Substitutions in a nanobody designed against Caenorhabditis late endosomal/lysosomal adaptor and MAPK and MTOR activator 5

The starting design is a 117-residue nanobody modelled against helices and strands of the target, Caenorhabditis late endosomal/lysosomal adaptor and MAPK and MTOR activator 5. All structures and binding outcomes here are computed predictions, with no affinity measurements behind them. Numbering runs sequentially along each chain and follows no antibody scheme.

Target: MEAKLNQNIQKMMTHVGANGVCVADINGLPMISKGNLDSRIAASSTLMMSDARNFSNSTKNENPIITLHSTNGSKLTIVNKLGETVTLHSK

Starting nanobody: QVQLAESGGGLVQPGGSLRLSCSASGGTYSILFMGWYRQAPGKQRELVASILWYDPTFTNYADSVKGRFTISRDNVEKRVYLEMNNLKPEDTAVYYCNANTLYGEYWGQGTQVTVSS

The nanobody's CDR3 lies along a target helix. Asn98, Asn100 and Glu105 make polar contacts with target Lys11, and the backbone of residues 101, 102 and 104 hydrogen-bonds to target Asn8. Leu102 rests against target Leu5, Val23, Glu84 and Val86, beside Tyr103. In CDR1, Leu32 and Phe33 cover target Met12, while Tyr37, Leu47, Ser50 and Asn60 gather around target His15. CDR2 reaches across the target's strands, from Ile65 to Ser90. Each design is compared with the reference, the best design up to that point, and substitutions carry forward only when a design becomes the reference.

Design 1 changes Ile31 to Asp in CDR1, and predicted binding is reduced. Either residue hydrogen-bonds to target Lys81 through its backbone, so the local contacts do not explain the result. Farther away, nanobody Phe33 gains contact with target His15 and Gly104 loses its bond to target Asn8, which may reflect a small shift in pose.

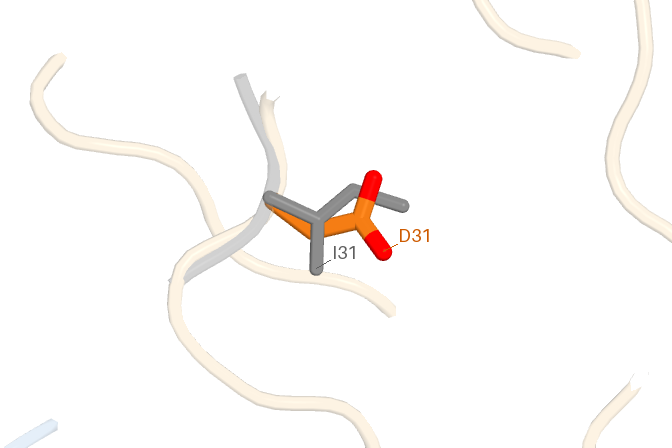
Ile31 to Asp, with no target residue near enough to draw; close-ups show old side chains in gray, new ones in orange and target residues in blue. In every panel, a dashed line is a polar contact in that particular model; the text goes by what most predictions agree on, which may be fewer bonds.

Design 2, Thr57 to Glu in CDR2, leaves predicted binding essentially unchanged. The threonine only grazes target Lys75, and the glutamate finds no lasting partner despite its complementary charge. Nanobody Leu52 gains contact with target Val16, to no evident benefit.

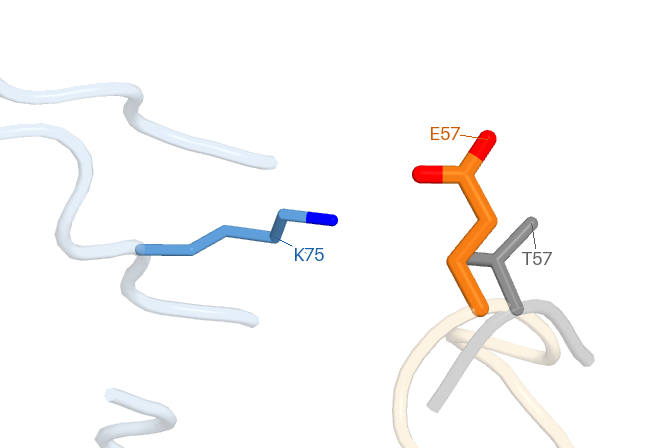
Thr57 to Glu beside target Lys75.

In design 3, Thr101 to Ser in CDR3 is computed to be neutral. The hydrogen bond to target Asn8 comes from the backbone and survives, so the threonine's methyl group appears dispensable.

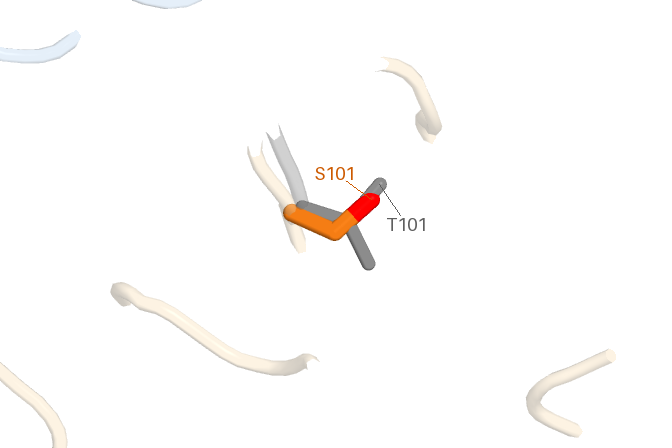
Thr101 to Ser, with no target residue near enough to draw.

Design 4 changes Tyr54 to Ala in CDR2, and predicted binding is improved. The tyrosine lies against target Ile65, Val79 and Lys81 and hydrogen-bonds to the lysine, whereas alanine retains only Ile65. The lost contacts cannot explain a gain, but the ring may fit this strand surface at a cost in strain or in burial of polar groups. This design becomes the reference.

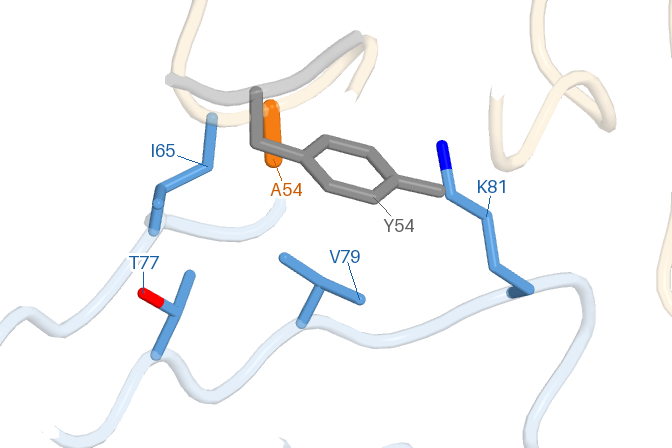
Tyr54 to Ala, with target Ile65, Thr77, Val79 and Lys81.

Design 5 combines Tyr29 to Val, Ile31 to Thr, Asp55 to Glu and Phe58 to Met, and predicted binding stays about level. Positions 29 and 31 keep their backbone bonds to target Lys81, although contact with target Leu82 goes. Glu55 preserves the salt bridge to target Lys75. Met58 still meets target Leu88 and Ser90, trading Gly17 for Val16 and Ala18. The main interactions persist, though opposing effects could be cancelling.

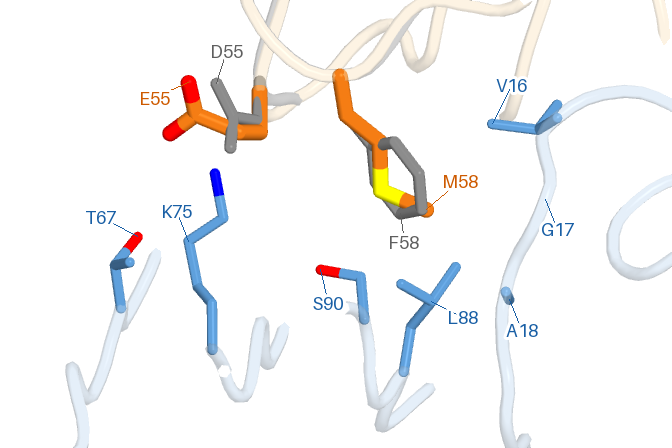
Phe58 to Met and Asp55 to Glu, with target residues including Val16, Lys75, Leu88 and Ser90.

With Leu52 to Tyr in CDR2, design 6 shows no appreciable change in predicted binding. The larger side chain keeps target Leu88 and also reaches Met12 and Thr77, while nanobody Phe58 picks up target Val16. There is evidently room for a ring, but the wider contact brings no clear advantage.

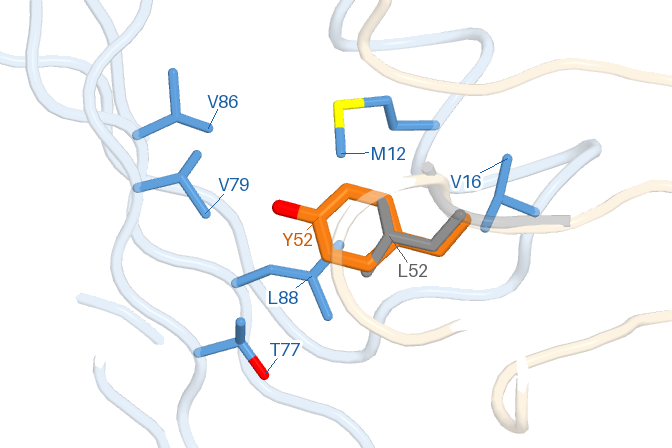
Leu52 to Tyr, with target residues including Met12, Thr77 and Leu88.

Design 7, Phe58 to Ile in CDR2, is computed to be favorable. Phenylalanine sits against target Gly17, Leu88 and Ser90, while isoleucine makes only glancing contact with Val16, Lys75, Thr77, Leu88 and Ser90. Neighboring Thr57 now hydrogen-bonds to target Lys75, suggesting that the smaller, branched residue lets the loop settle differently. The new reference carries Ala54 and Ile58.

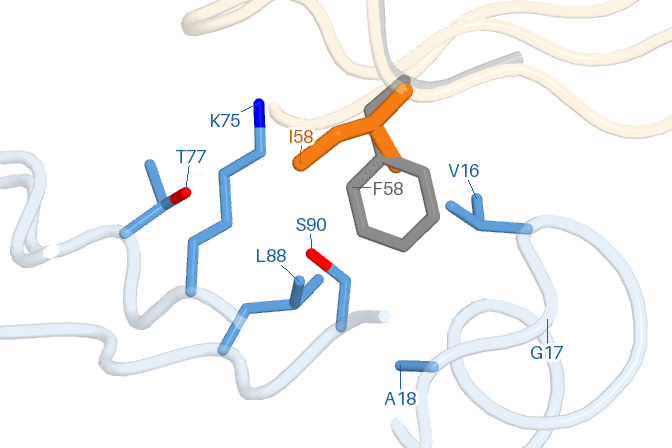
Phe58 to Ile, with target residues including Val16, Lys75, Leu88 and Ser90.

Design 8 makes the substitutions Tyr29 to Ile, Asn100 to Leu, Tyr103 to Phe and Glu105 to Asn, and predicted binding is greatly reduced. No reliable pose is obtained, so the new contacts are unknown. The changes remove the amide and the acid that engage target Lys11, along with the hydroxyl suited to bonding with target Glu84. Losing this polar chemistry is a plausible cause, but no one substitution can be blamed.

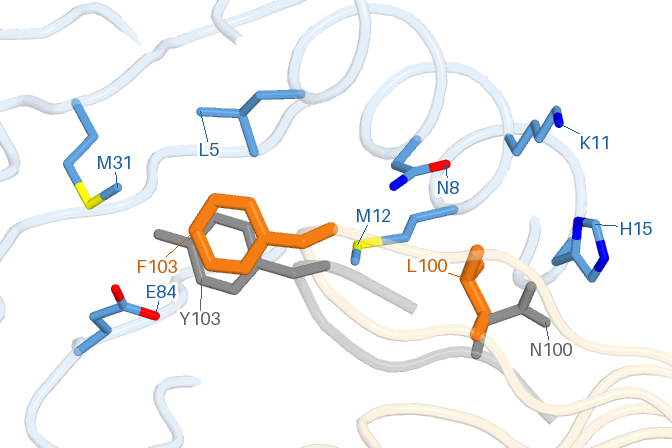
Tyr103 to Phe and Asn100 to Leu, with target residues including Asn8, Lys11 and Glu84.

Design 9 combines Met34 to Ala, Leu52 to Tyr, Thr57 to Glu and Glu105 to Asp, and is superior by the computed score. Position 34 has no lasting target contact in either form. Tyr52 again spans target Met12, Thr77 and Leu88, and Glu57 replaces a hydrogen bond to target Lys75 with a salt bridge. Asp105 keeps the salt bridge to target Lys11, and nanobody Asn100 gains a bond to target Asn8. Tyr52 and Glu57 were each neutral on earlier references, so the gain may depend on context or on the other substitutions. All four pass into the new reference.

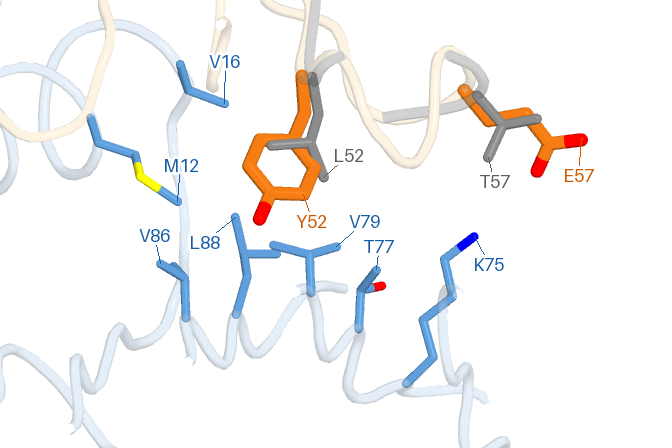
Leu52 to Tyr and Thr57 to Glu, with target residues including Met12, Lys75, Thr77 and Leu88.

In design 10, Asn100 to Gln in CDR3 is computed to be strongly unfavorable. Glutamine keeps the hydrogen bonds to target Asn8 and Lys11, presses against Asn8 and bonds to its backbone as well. Nanobody Gly104, however, loses its own bond to Asn8. The extra methylene may crowd the loop against the helix, at a cost the added contacts do not repay.

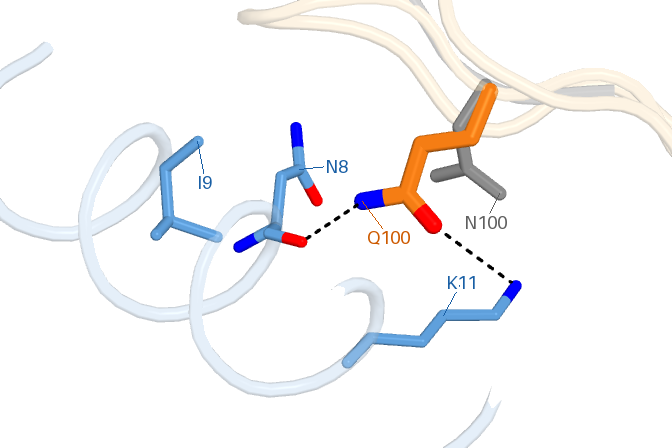
Asn100 to Gln, with target Asn8, Ile9 and Lys11.

Design 11 introduces Tyr29 to Phe, Phe33 to Tyr, Ser50 to Leu and Thr101 to Ile, and predicted binding is sharply reduced. Phe29 keeps the backbone bond to target Lys81, and Tyr33 adds a bond to the backbone of target Asn8. Leu50 lies against target His15 but cannot reproduce the serine's bond to its backbone. In CDR3, positions 101 and 104 both release target Asn8, and Asn100 leaves target Lys11. The polar network along the helix appears disrupted, though the responsible substitution is not isolated.

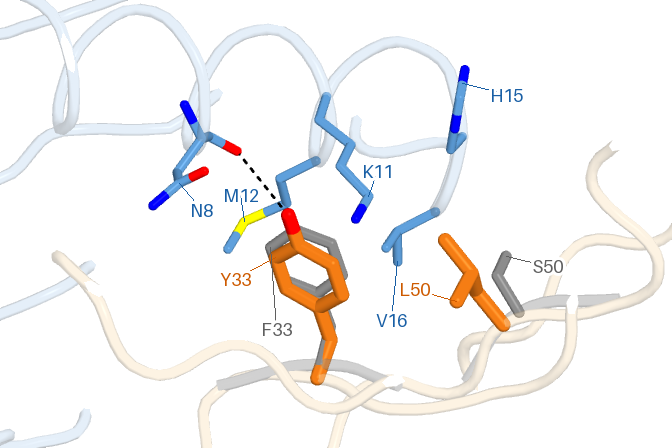
Phe33 to Tyr and Ser50 to Leu, with target Asn8, Lys11, Met12, His15 and Val16.

Asn100 to Trp makes design 12 inferior by the computed score. The indole spreads over target Asn8, Lys11, Met12 and His15 without the asparagine's hydrogen bonds. Nanobody Phe33 loses target Lys11 and gains Leu88, Tyr52 loses target Met12, and Ile58 loses target Lys75. As with glutamine, a larger residue seems to disturb its neighbors.

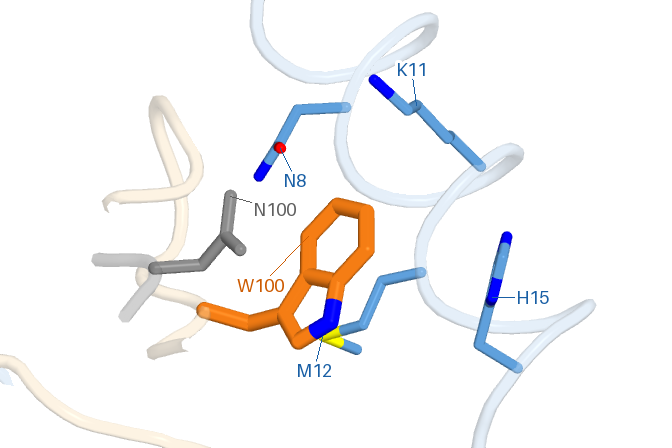
Asn100 to Trp, with target Asn8, Lys11, Met12 and His15.

Design 13 carries Leu32 to Ile, Phe33 to Leu, Ile58 to Leu and Leu102 to Tyr, a set computed to be highly unfavorable. Ile32 gives up target Lys81 and Val86, Leu33 gives up Met12 and Val16 for His15, and Leu58 trades Lys75 for Val16. Tyr102 loses target Val23 while gaining Lys81 and a bond to the Glu84 backbone. Nanobody Tyr37 also releases target His15. Together these shifts suggest a poorer fit to the hydrophobic surface, without singling out a cause.

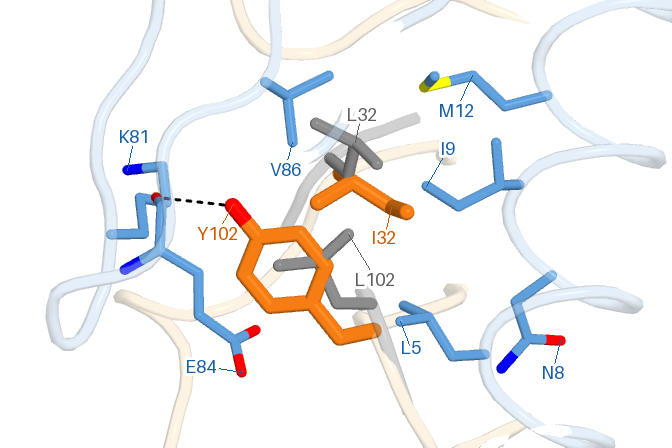
Leu102 to Tyr and Leu32 to Ile, with target residues including Leu5, Met12, Lys81, Glu84 and Val86.

For design 14, Tyr29 to His in CDR1, predicted binding is about the same. The contact with target Lys81 is a backbone hydrogen bond, which histidine makes equally well.

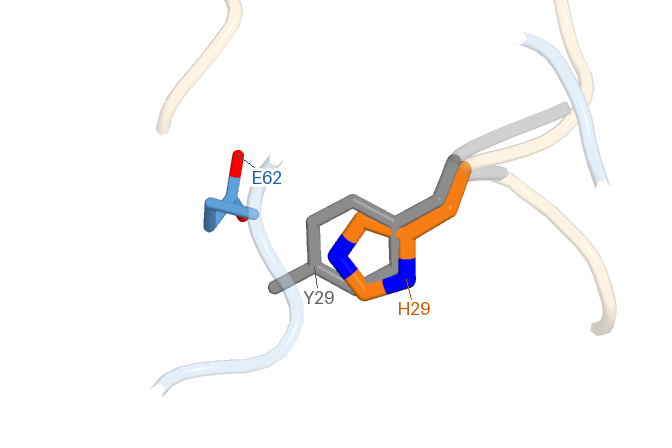
Tyr29 to His, with target Glu62.

Design 15, Tyr29 to Asp, is computed to be neutral. The backbone bond to target Lys81 persists with a small, charged residue, suggesting that this side chain contributes little.

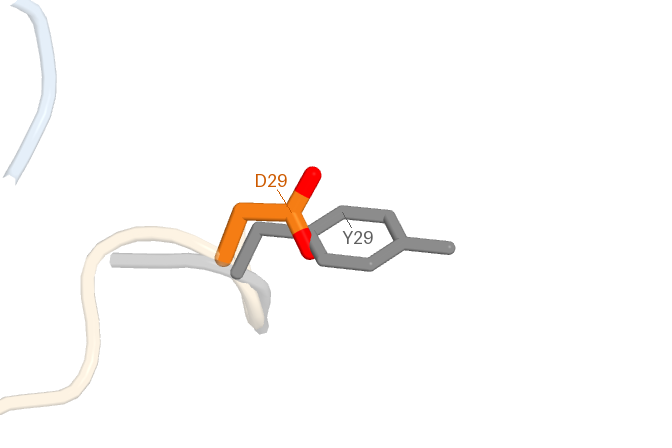
Tyr29 to Asp, with no target residue near enough to draw.

Design 16 joins Leu32 to Val, Phe33 to Ser, Tyr52 to Arg and Thr59 to His, and predicted binding is severely reduced. The model cannot place this nanobody with confidence. In the reference, Leu32, Phe33 and Tyr52 all cover target Met12, while Thr59 only brushes target Val16. Shrinking this nonpolar cover and adding a charge could account for the result, although the individual effects are unresolved.

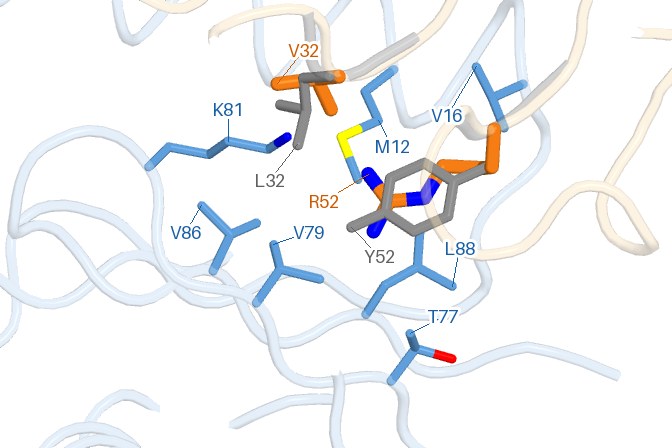
Tyr52 to Arg and Leu32 to Val, laid onto the reference pose, with target residues including Met12, Lys81, Val86 and Leu88.

In design 17, Tyr52 to Ala greatly reduces predicted binding. Contacts with target Met12, Thr77 and Leu88 disappear, leaving a faint one with Val16. Since leucine and tyrosine performed alike earlier, the position probably needs hydrophobic bulk more than a ring as such.

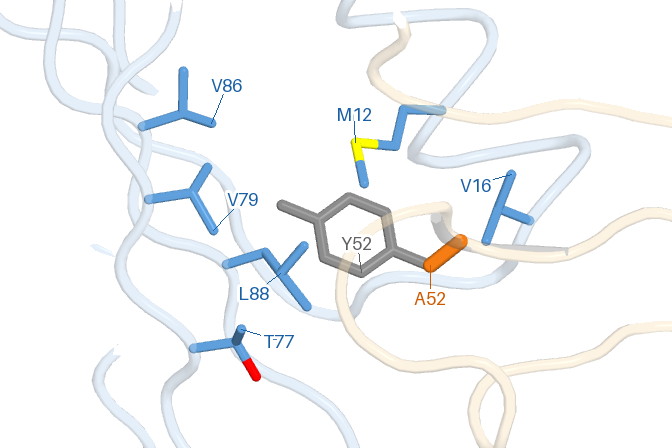
Tyr52 to Ala, with target residues including Met12, Val16, Thr77 and Leu88.

Design 9 is the best overall, with a confidently modelled interface and predicted binding greatly improved over the start. It carries Ala34, Tyr52, Ala54, Glu57, Ile58 and Asp105.

Final nanobody: QVQLAESGGGLVQPGGSLRLSCSASGGTYSILFAGWYRQAPGKQRELVASIYWADPEITNYADSVKGRFTISRDNVEKRVYLEMNNLKPEDTAVYYCNANTLYGDYWGQGTQVTVSS

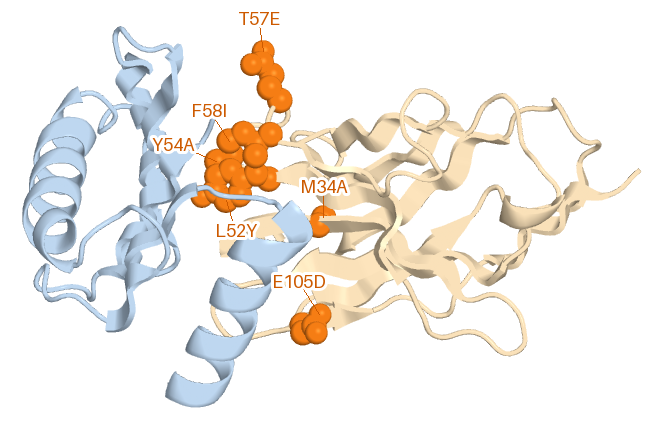
The final complex, with the target in pale blue, the nanobody in pale orange and side chains that differ from the start as orange spheres.

Against this target, the predictions favor a compact polar CDR3 along Asn8 and Lys11, with asparagine at nanobody position 100, an acid at 105 and intact backbone bonds to the helix. They favor a bulky hydrophobic residue at 52, facing target Leu88 and Met12, together with alanine over tyrosine at 54 and isoleucine over phenylalanine at 58. The best design also places acids at 55 and 57 beside target Lys75. It retains Leu32, Phe33 and Leu102 on the nonpolar surface, Tyr103 at target Glu84 and Ser50 at target His15, although the evidence for these comes only from grouped substitutions. Position 29 tolerates varied side chains, and 101 accepts serine. The predictions argue against enlarging position 100, cutting 52 back to alanine or placing aspartate at 31, and they show that added contacts alone do not make a design better.